Researcher: The site on this ASCH domain-containing protein, from the Bacteroidota/Chlorobiota group, poses a mixed chemical problem. One side is strand, where target residues K69, T70, F71 and D72 set positive charge, polarity, an aromatic ring and negative charge in a row. The other side is helix, with greasy L82, F85 and L101 near Y97, S98 and the charged R83, K86 and E102. A binder has to cover the oily parts without stranding the charges. These are the two chains.

Target sequence: MILSFKPQFVDPILNGTKIHTIREDSTDRWKAGNSIQCATGVRSKNYNCFLESECVSVQSFEIKYYDKKTFDVFVDGKSIPLRDFKSLYLNDGFRTYSEFLEWFSSDFKGKIIHWTDFRY
Starting binder, a 68-residue minibinder: MTIYEEIKEILSRIGNPFYRYLFYNALRELGLRIREVTEEEWARIVAAMEEVDEEAARQFREAKREAQ

Backbone model:
């Protein structure tokens, strides 16, 4: 299964600092054993698969905004521990919470797709 | 002002969503109700926040001092 990434995530994926991705998956397509092709330039002449891997596991992910300044994060239906928030955005390849929250700036539901043994 | 009134003032002034998230998450992890937080419990909440983000803790302490 192809996962499209912006160029900024290529080096974090290759050097092992980005160890998962968070995607919509309302039809539950992602499961352990699925193949992963990490690519840039999907649907273009510049298509580049830069890593082949395998889905090790998935966890459900939700961010809920109660207003513009108030949110919570859920993994497998449970609010994550305070210290896990930093691990979450670092392991998803963001350098700061601001970058993560700019990316996830409104309600979102999906899956954490793991290609390592790490879990929350 | 009561501690709860101070907390409401602090939360109204701190617009950073992440710092607010740290506060509410720390409150929940300590099993505390926002309306019943004591001065001692306030210090515990901010200490838990500080373990994740020192600047958030600094801003909350400064805002608490200013609200008194």
């Amino acid at each position: 299964m192809i996962l499209s990434f912006k160029p900024q995530f290529v080096d974090p994926i290759l050097n092992g600092t980005k160890i998962h991705t968070i995607r919509e998956d309302s039809t539950d397509r992602w499961k352990a054993g699925n193949s992963i092709q990490c690519a840039t330039g999907v649907r273009s002449k510049n298509y580049n698969c830069f890593l082949e891997s395998e889905c090790v596991s998935v966890q459900s992910f939700e961010i809920k905004y109660y207003d513009k300044k108030t949110f919570d994060v859920f993994v497998d239906g449970k609010s994550i521990p305070l210290r896990d928030f930093k691990s979450l955005y670092l392991n998803d390849g963001f350098r700061t919470y601001s970058e993560f929250l700019e990316w996830f700036s409104s309600d979102f539901k999906g899956k954490i797709i793991h290609w390592t043994d790490f879990r929350y | 002002m009561t501690i709860y009134e101070e907390i409401k003032e602090i939360l109204s002034r701190i617009g950073n969503p992440f710092y607010r998230y740290l506060f509410y998450n720390a409150l929940r992890e300590l099993g505390l109700r926002i309306r019943e937080v004591t001065e001692e419990e306030w210090a515990r909440i901010v200490a838990a926040m500080e373990e994740v983000d020192e600047e958030a803790a600094r801003q909350f302490r400064e805002a608490k001092r200013e609200a008194q």

Modeller: Structures and outcomes alike are computed here, not measured, so whether any of these designs really binds is unknown. In the starting model, binder helix 2 does most of the work: P17 and Y21 lie against F71, F18 against F85 and Y97, and R28 forms a salt bridge with D72. From helix 3, E51 pairs with R83, and V52 touches L82 and R83.

Researcher: Take V37A first. V37 sits in a binder loop and has no steady contact with the target. What does trimming it do?

Modeller: Predicted binding is essentially unchanged, so the starting design stays the best design so far. A37 has no steady target contact either, which probably explains why the smaller side chain matters so little.

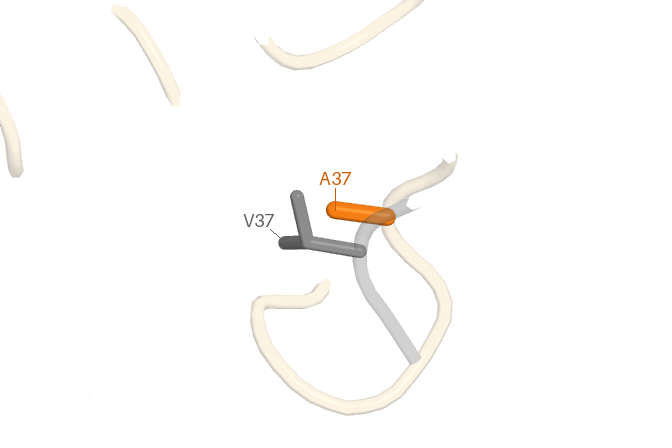
Close-up of V37A, with the old side chain in gray and the new one in orange; no target residue is close enough to be drawn. Only one of the repeated predictions is pictured each time, with dashes for its possible hydrogen bonds; the description keeps to bonds found in a majority of the models.

Researcher: Now G15Y/P17W/E51Q. G15, in a loop, only just reaches K69; P17, at the start of helix 2, rests on K69 and F71; E51 holds its salt bridge with R83.

Modeller: Predicted binding is weaker, and the starting design is kept. The model gives no trustworthy placement for the new side chains, so their contacts can't be read. Glutamine has no charge to pair with R83, which may contribute, but the step can't separate that from the two added aromatic residues.

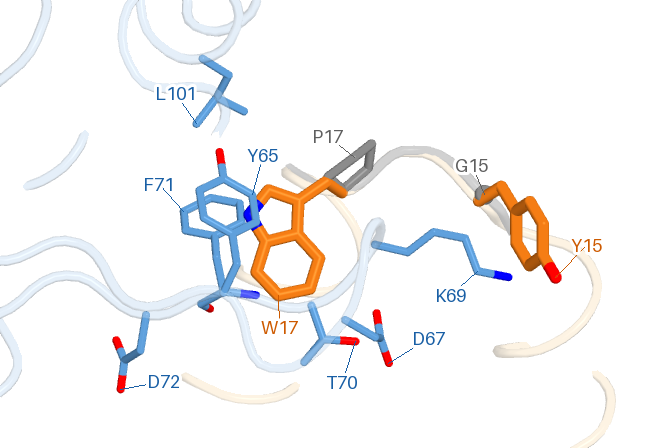
Close-up of G15Y and P17W, laid onto the earlier design's pose, with target residues Y65, K69, T70, F71 and D72 among those drawn.

Researcher: What about R28K/A48M/V52R? R28 pairs with D72 and touches S79, A48 is just within reach of L82, and V52 covers L82 and R83.

Modeller: The calculation strongly disfavors this one, and the starting design still stands. Again the docked arrangement is too uncertain to read. One plausible problem is V52R, which brings a positive charge to a spot beside the target's own R83, but all three replacements arrive together.

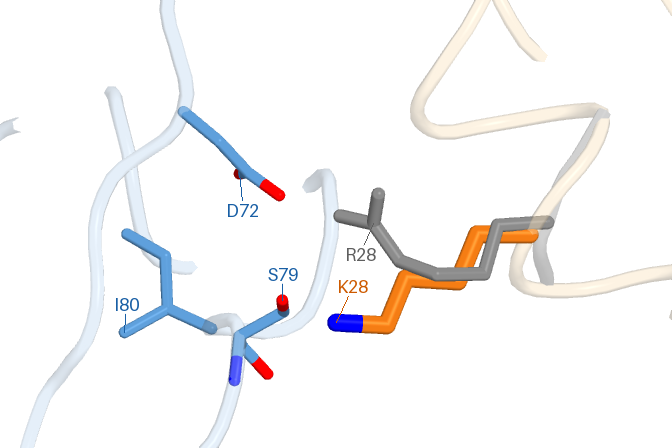
Close-up of R28K, laid onto the earlier design's pose, with target residues D72, S79 and I80.

Researcher: Next, L11F/F18L/A48V. L11 is in helix 1 with no steady target contact, F18 lies against F85 and Y97, and A48 grazes L82.

Modeller: Predicted binding is much stronger, and this becomes the best design so far. The binder shifts on the target. L18 now touches S98, L101 and E102, and its backbone hydrogen-bonds to Y97. N16 trades its hydrogen bond with Y97 for one with S98, Y21 gains Y65 and K68, and P17 loses K69 and F71. F11 still has no steady contact, and V48 only grazes L82. The smaller aliphatic L18 may suit the new position, but the gain belongs to the trio.

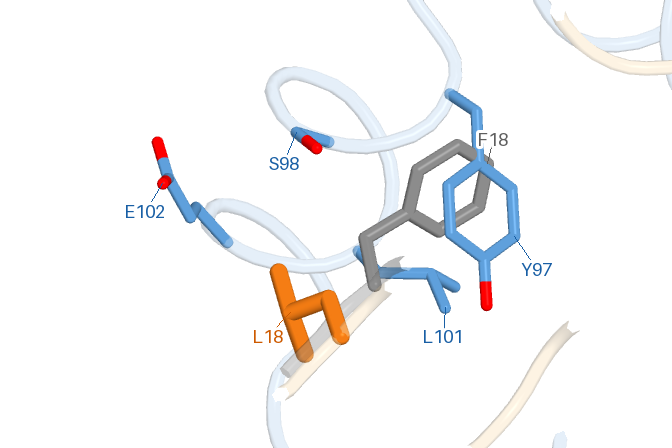
Close-up of F18L, with the old binder laid onto the new pose, near target residues Y97, S98, L101 and E102.

Researcher: With F11, L18 and V48 carried forward, try E51D/V52N/D53W. In this pose E51 is loosely near R83 and K86. V52 touches L82 and Y97, with a backbone hydrogen bond to Y89, and D53, in the loop after helix 3, touches Y97.

Modeller: Predicted binding is far weaker, so the replacements are dropped. The binder settles in a different pose, where D51 and N52 have no steady target contact and W53 lies on L82. Polar asparagine is probably a poor stand-in for valine beside L82, though the step doesn't isolate it.

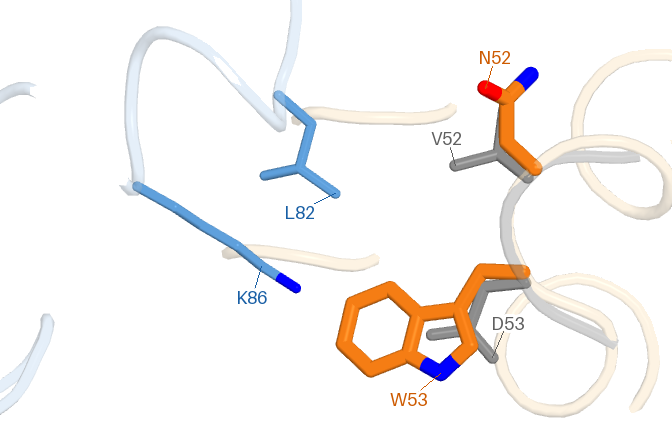
Close-up of V52N and D53W, with the old binder laid onto the new pose, near target residues L82 and K86.

Researcher: N25Y is a single replacement in the middle of helix 2. N25 touches T70, F71 and L82, and its side chain hydrogen-bonds to the backbone of F71.

Modeller: It is heavily disfavored by the calculation, and N25 stays. Y25 still touches F71 and L82, and it finds hydrogen bonds to T70 and the backbone of I80. But the bond to F71's backbone is gone, L22 leaves L82, and R28 loses its hydrogen bond to T70. The bulky ring probably disturbs its neighbors more than its own contacts repay.

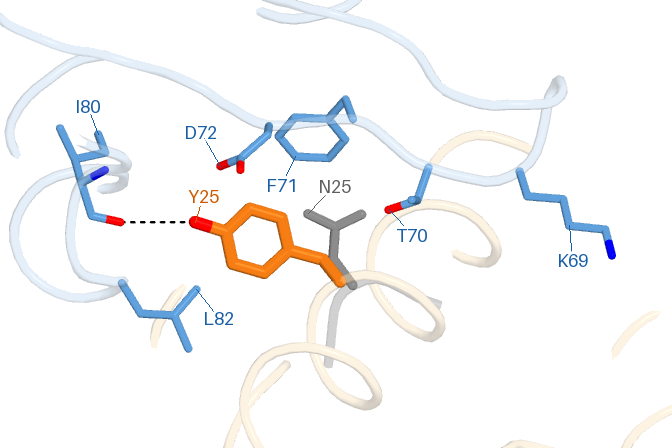
Close-up of N25Y, with target residues K69, T70, F71, D72, I80 and L82.

Researcher: One residue along, A26L. A26 is small and only brushes L82. Would a larger greasy side chain do more there?

Modeller: Predicted binding is weaker, so A26 is retained. L26 does cover L82, E29 now reaches P81 and L82, and N25 bonds to the backbone of K69. Meanwhile L18 loses its backbone hydrogen bond to Y97 and its contact with L101, and Y19 lets go of Y97. The added bulk likely costs more around Y97 than it earns at L82.

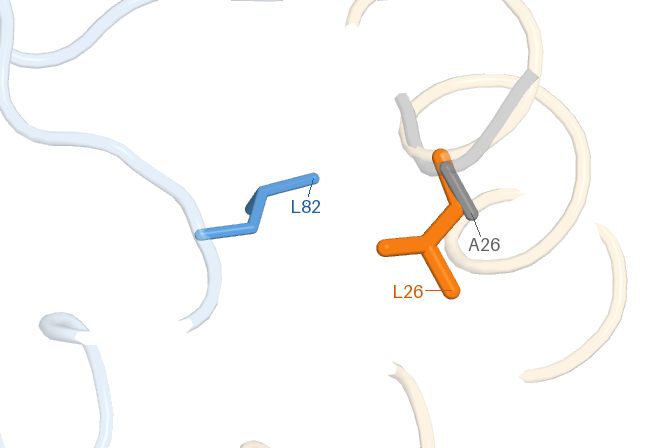
Close-up of A26L beside target residue L82.

Researcher: Return to position 18 with L18T. L18 touches S98, L101 and E102, and its backbone bonds to Y97.

Modeller: The calculation disfavors threonine, and L18 remains. T18 touches Y97, S98 and L101 and gains a hydrogen bond to S98, but the backbone bond to Y97 disappears. Y19 also loses Y97, and Y21 loses Y65 and K68. A smaller, more polar side chain probably fills this partly greasy spot less well, even with the extra hydrogen bond.

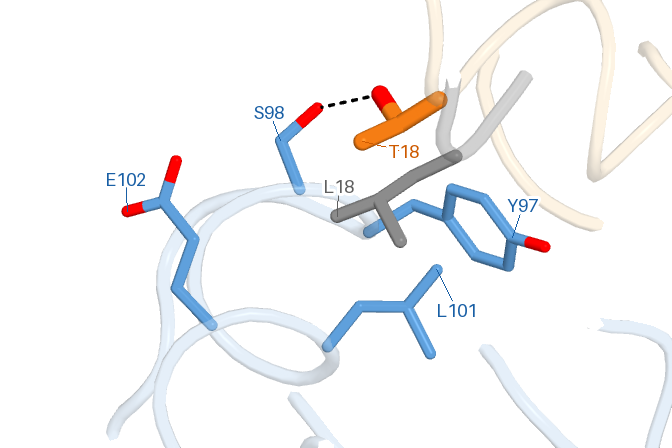
Close-up of L18T, with target residues Y97, S98, L101 and E102.

Researcher: Consider R28I/E29D/E54K. R28 has a salt bridge with D72 and hydrogen bonds to T70 and the backbone of F71. E29 bonds to the backbone of L82, and E54, in helix 4, is marginally near K86.

Modeller: Predicted binding drops sharply, and the best design so far is unchanged. No reliable pose emerges. Isoleucine cannot pair with D72, a likely part of the loss, but the other two replacements can't be cleared of blame.

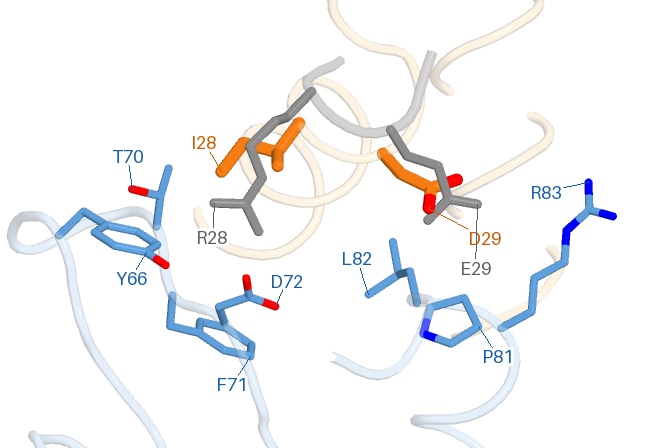
Close-up of R28I and E29D, with target residues Y66, T70, F71, D72, P81, L82 and R83.

Researcher: L22F swaps one greasy residue for another. L22 touches L82 and Y97, and its backbone hydrogen-bonds to Y97.

Modeller: Predicted binding is far weaker, so L22 stays. The model can't place F22 with any confidence. Since both side chains are nonpolar, the larger aromatic ring is the likelier problem, perhaps because there is too little room for it.

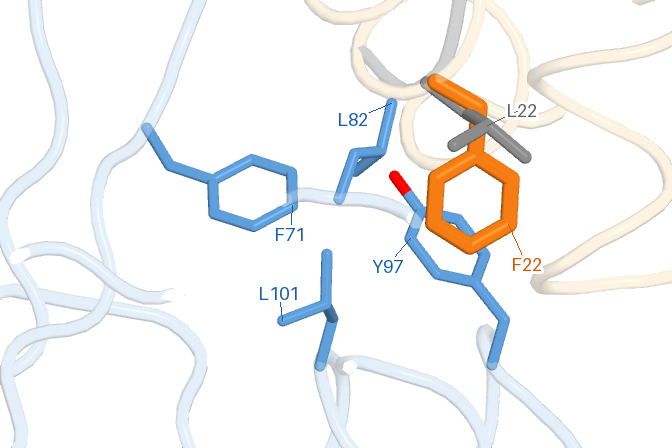
Close-up of L22F, laid onto the earlier design's pose, with target residues F71, L82, Y97 and L101.

Researcher: Does L22F fare differently in company, as L22F/N25D/E51D? N25 still serves F71's backbone and touches T70, F71 and L82, while E51 hovers near R83 and K86.

Modeller: No, it is again strongly disfavored, and nothing is carried forward. The placement is unreliable here too. L22F is costly by itself, so it probably accounts for much of the result; what N25D and E51D add remains unknown.

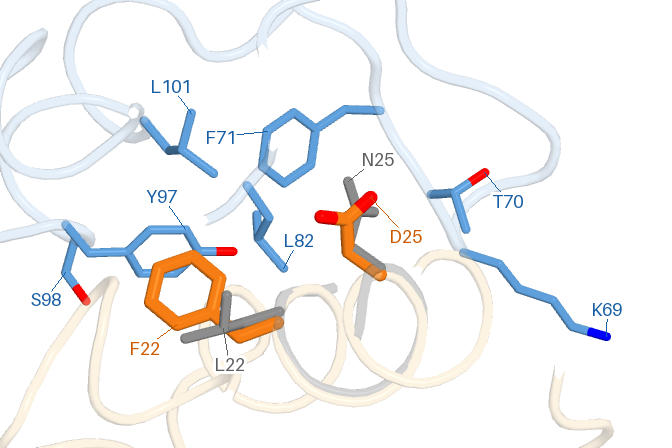
Close-up of L22F and N25D, laid onto the earlier design's pose, with target residues K69, T70, F71, L82, Y97, S98 and L101.

Researcher: L18M keeps position 18 nonpolar but makes the side chain longer and unbranched. L18's contacts are as before: S98, L101, E102 and the backbone bond to Y97.

Modeller: Predicted binding is much weaker, and leucine is kept. M18 touches only S98, and the backbone bond to Y97 is lost. Y19 leaves Y97, and Y21 leaves Y65 and K68, while R28 gains contact with Y66 and T70. Being nonpolar is evidently not enough here; leucine's more compact shape probably fits better.

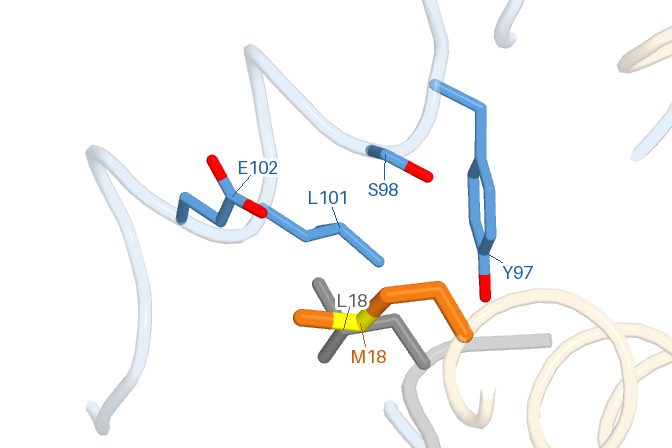
Close-up of L18M, with target residues Y97, S98, L101 and E102.

Researcher: Y21M removes an aromatic ring from helix 2. Y21 spans Y65, K68, K69, T70 and F71.

Modeller: Predicted binding is stronger, and Y21M joins the best design so far. M21 keeps Y65, K68, T70 and F71 but gives up K69, while E29 gains contact with L82. Methionine's flexible, nonpolar chain may suit this mixed surface, though so small a change in contacts doesn't really explain the gain.

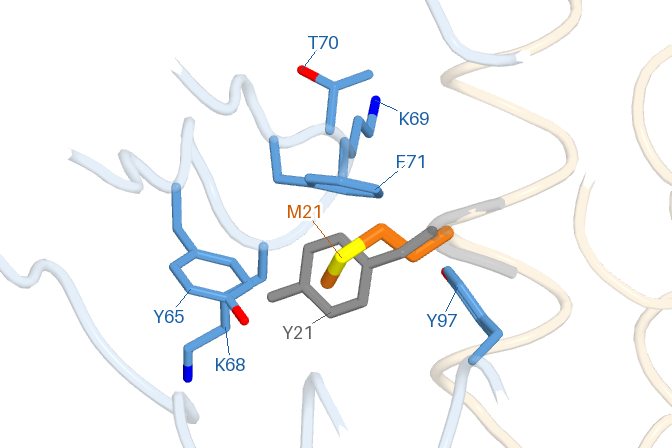
Close-up of Y21M, with target residues Y65, K68, K69, T70, F71 and Y97.

Researcher: With M21 in place, L18G strips position 18 of its side chain. L18 now touches Y97, S98 and L101, and its backbone still bonds to Y97.

Modeller: The calculation disfavors glycine, so L18 stays. G18 keeps the backbone bond to Y97 but none of the side-chain contacts. That bond alone is probably not enough; the greasy side chain appears to matter as well.

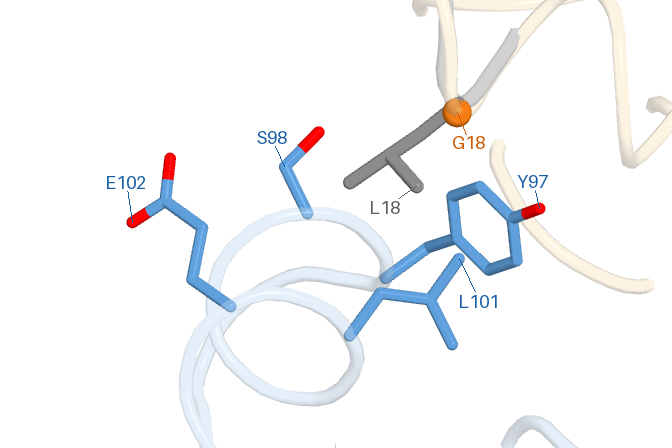
Close-up of L18G, with target residues Y97, S98, L101 and E102.

Researcher: Now a bulkier set, Y19L/M21W/L22F. Y19 touches Y97, M21 covers Y65, K68, T70 and F71, and L22 holds L82 and Y97.

Modeller: Predicted binding falls a long way, and all three originals are retained. The pose can't be trusted. L22F has already proved costly alone, so it is a likely contributor; Y19L and M21W can't be judged from this step.

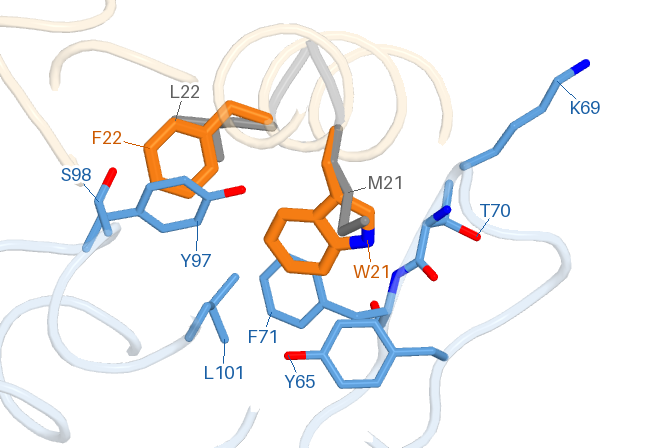
Close-up of M21W and L22F, laid onto the earlier design's pose, with target residues Y65, K69, T70, F71, Y97, S98 and L101.

Researcher: R28E/V52T/D53E reverses one charge and makes two milder changes. R28 serves T70, F71's backbone and D72; V52 touches L82 and Y97 and bonds through its backbone to Y89; D53 touches Y97 and bonds to its backbone.

Modeller: It is strongly disfavored, and the M21 design remains the best design so far. No dependable contacts can be read. E28 would put a negative charge near D72, where repulsion is likely, but the separate effects of V52T and D53E are hidden.

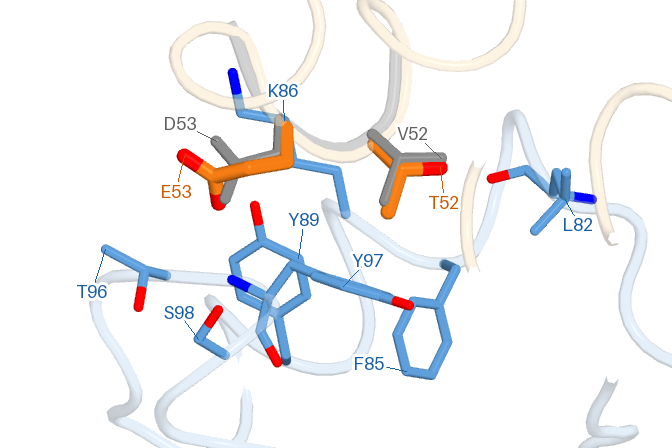
Close-up of V52T and D53E, laid onto the earlier design's pose, with target residues L82, F85, K86, Y89, T96, Y97 and S98.

Researcher: E51Y stands alone. E51 is only loosely near R83 and K86 in this pose.

Modeller: Predicted binding is about level, so E51 is kept. Y51 touches both R83 and K86 and adds a backbone hydrogen bond to K86. The ring's added contact may be offset by the loss of a negative charge near two positive residues.

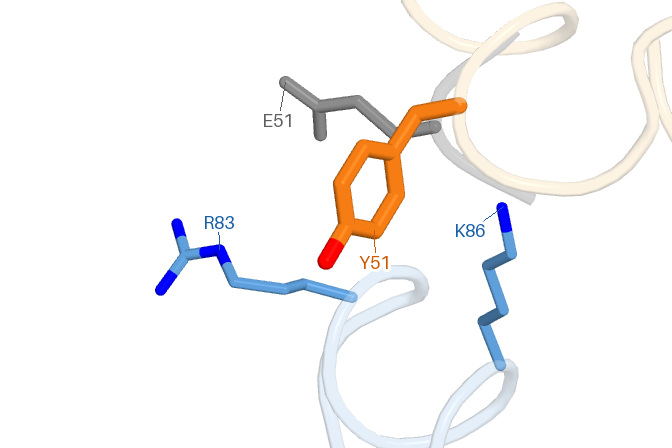
Close-up of E51Y, with target residues R83 and K86.

Researcher: And R28H/E29Y/D53K? R28 keeps its three partners, E29 touches L82, and D53 holds Y97 and its backbone.

Modeller: Predicted binding is far weaker, and none of it is adopted. The arrangement is again unreliable. Histidine is shorter than arginine and often uncharged, so it probably serves D72 less well, but the three effects can't be separated.

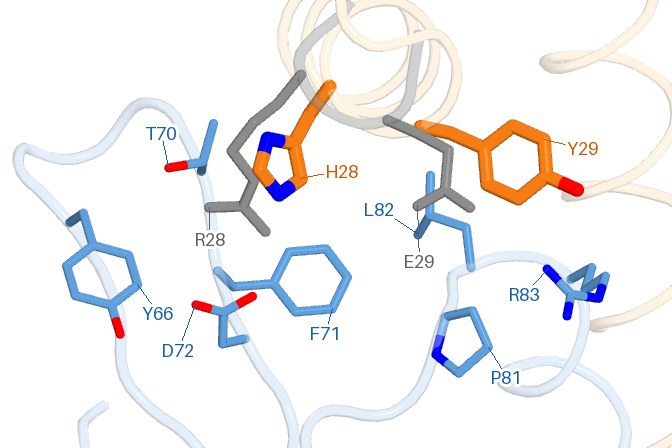
Close-up of R28H and E29Y, laid onto the earlier design's pose, with target residues Y66, T70, F71, D72, P81, L82 and R83.

Researcher: Which design stands at the end?

Modeller: The one carrying L11F/F18L/A48V and Y21M. Its predicted binding is much stronger than the starting design's.

Final binder: MTIYEEIKEIFSRIGNPLYRMLFYNALRELGLRIREVTEEEWARIVAVMEEVDEEAARQFREAKREAQ

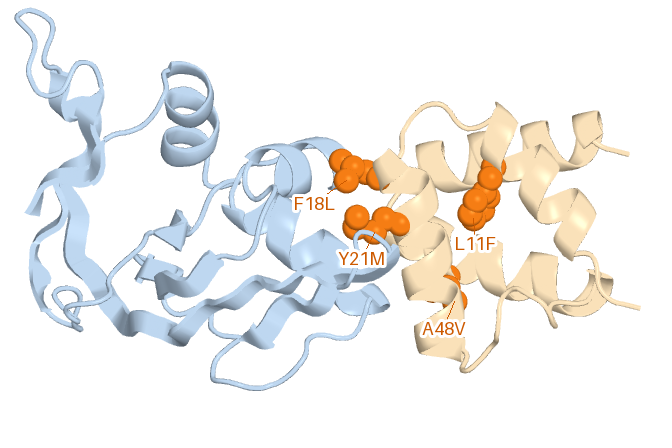
The whole final complex, with the target in pale blue, the binder in pale orange, and the side chains that differ from the start as orange spheres.

Researcher: So what does this target want from a binder?

Modeller: The predictions favor a helix 2 that is greasy but closely fitted. Position 18 wants leucine against Y97, S98 and L101: threonine, methionine and glycine each do worse alone. Position 22 wants leucine against L82 and Y97, not phenylalanine. Position 21 favors methionine over tyrosine along Y65 to F71. Position 25 favors asparagine, which is small enough to fit and reaches F71's backbone, over tyrosine. Position 26 favors small alanine.

Researcher: And the charged and helix 3 positions?

Modeller: There the evidence is less direct. Arginine at 28 looks valuable for D72, T70 and F71's backbone, and every step that replaces it does much worse, but always alongside other replacements. The same caution covers V52, a compact greasy residue beside L82 and Y97, and D53, which bonds to Y97's backbone. Position 51 tolerates tyrosine, and loop position 37 tolerates alanine. What the predictions advise against is extra bulk at 22, 25 or 26, a polar or missing side chain at 18, and, more tentatively, losing the positive charge that faces D72.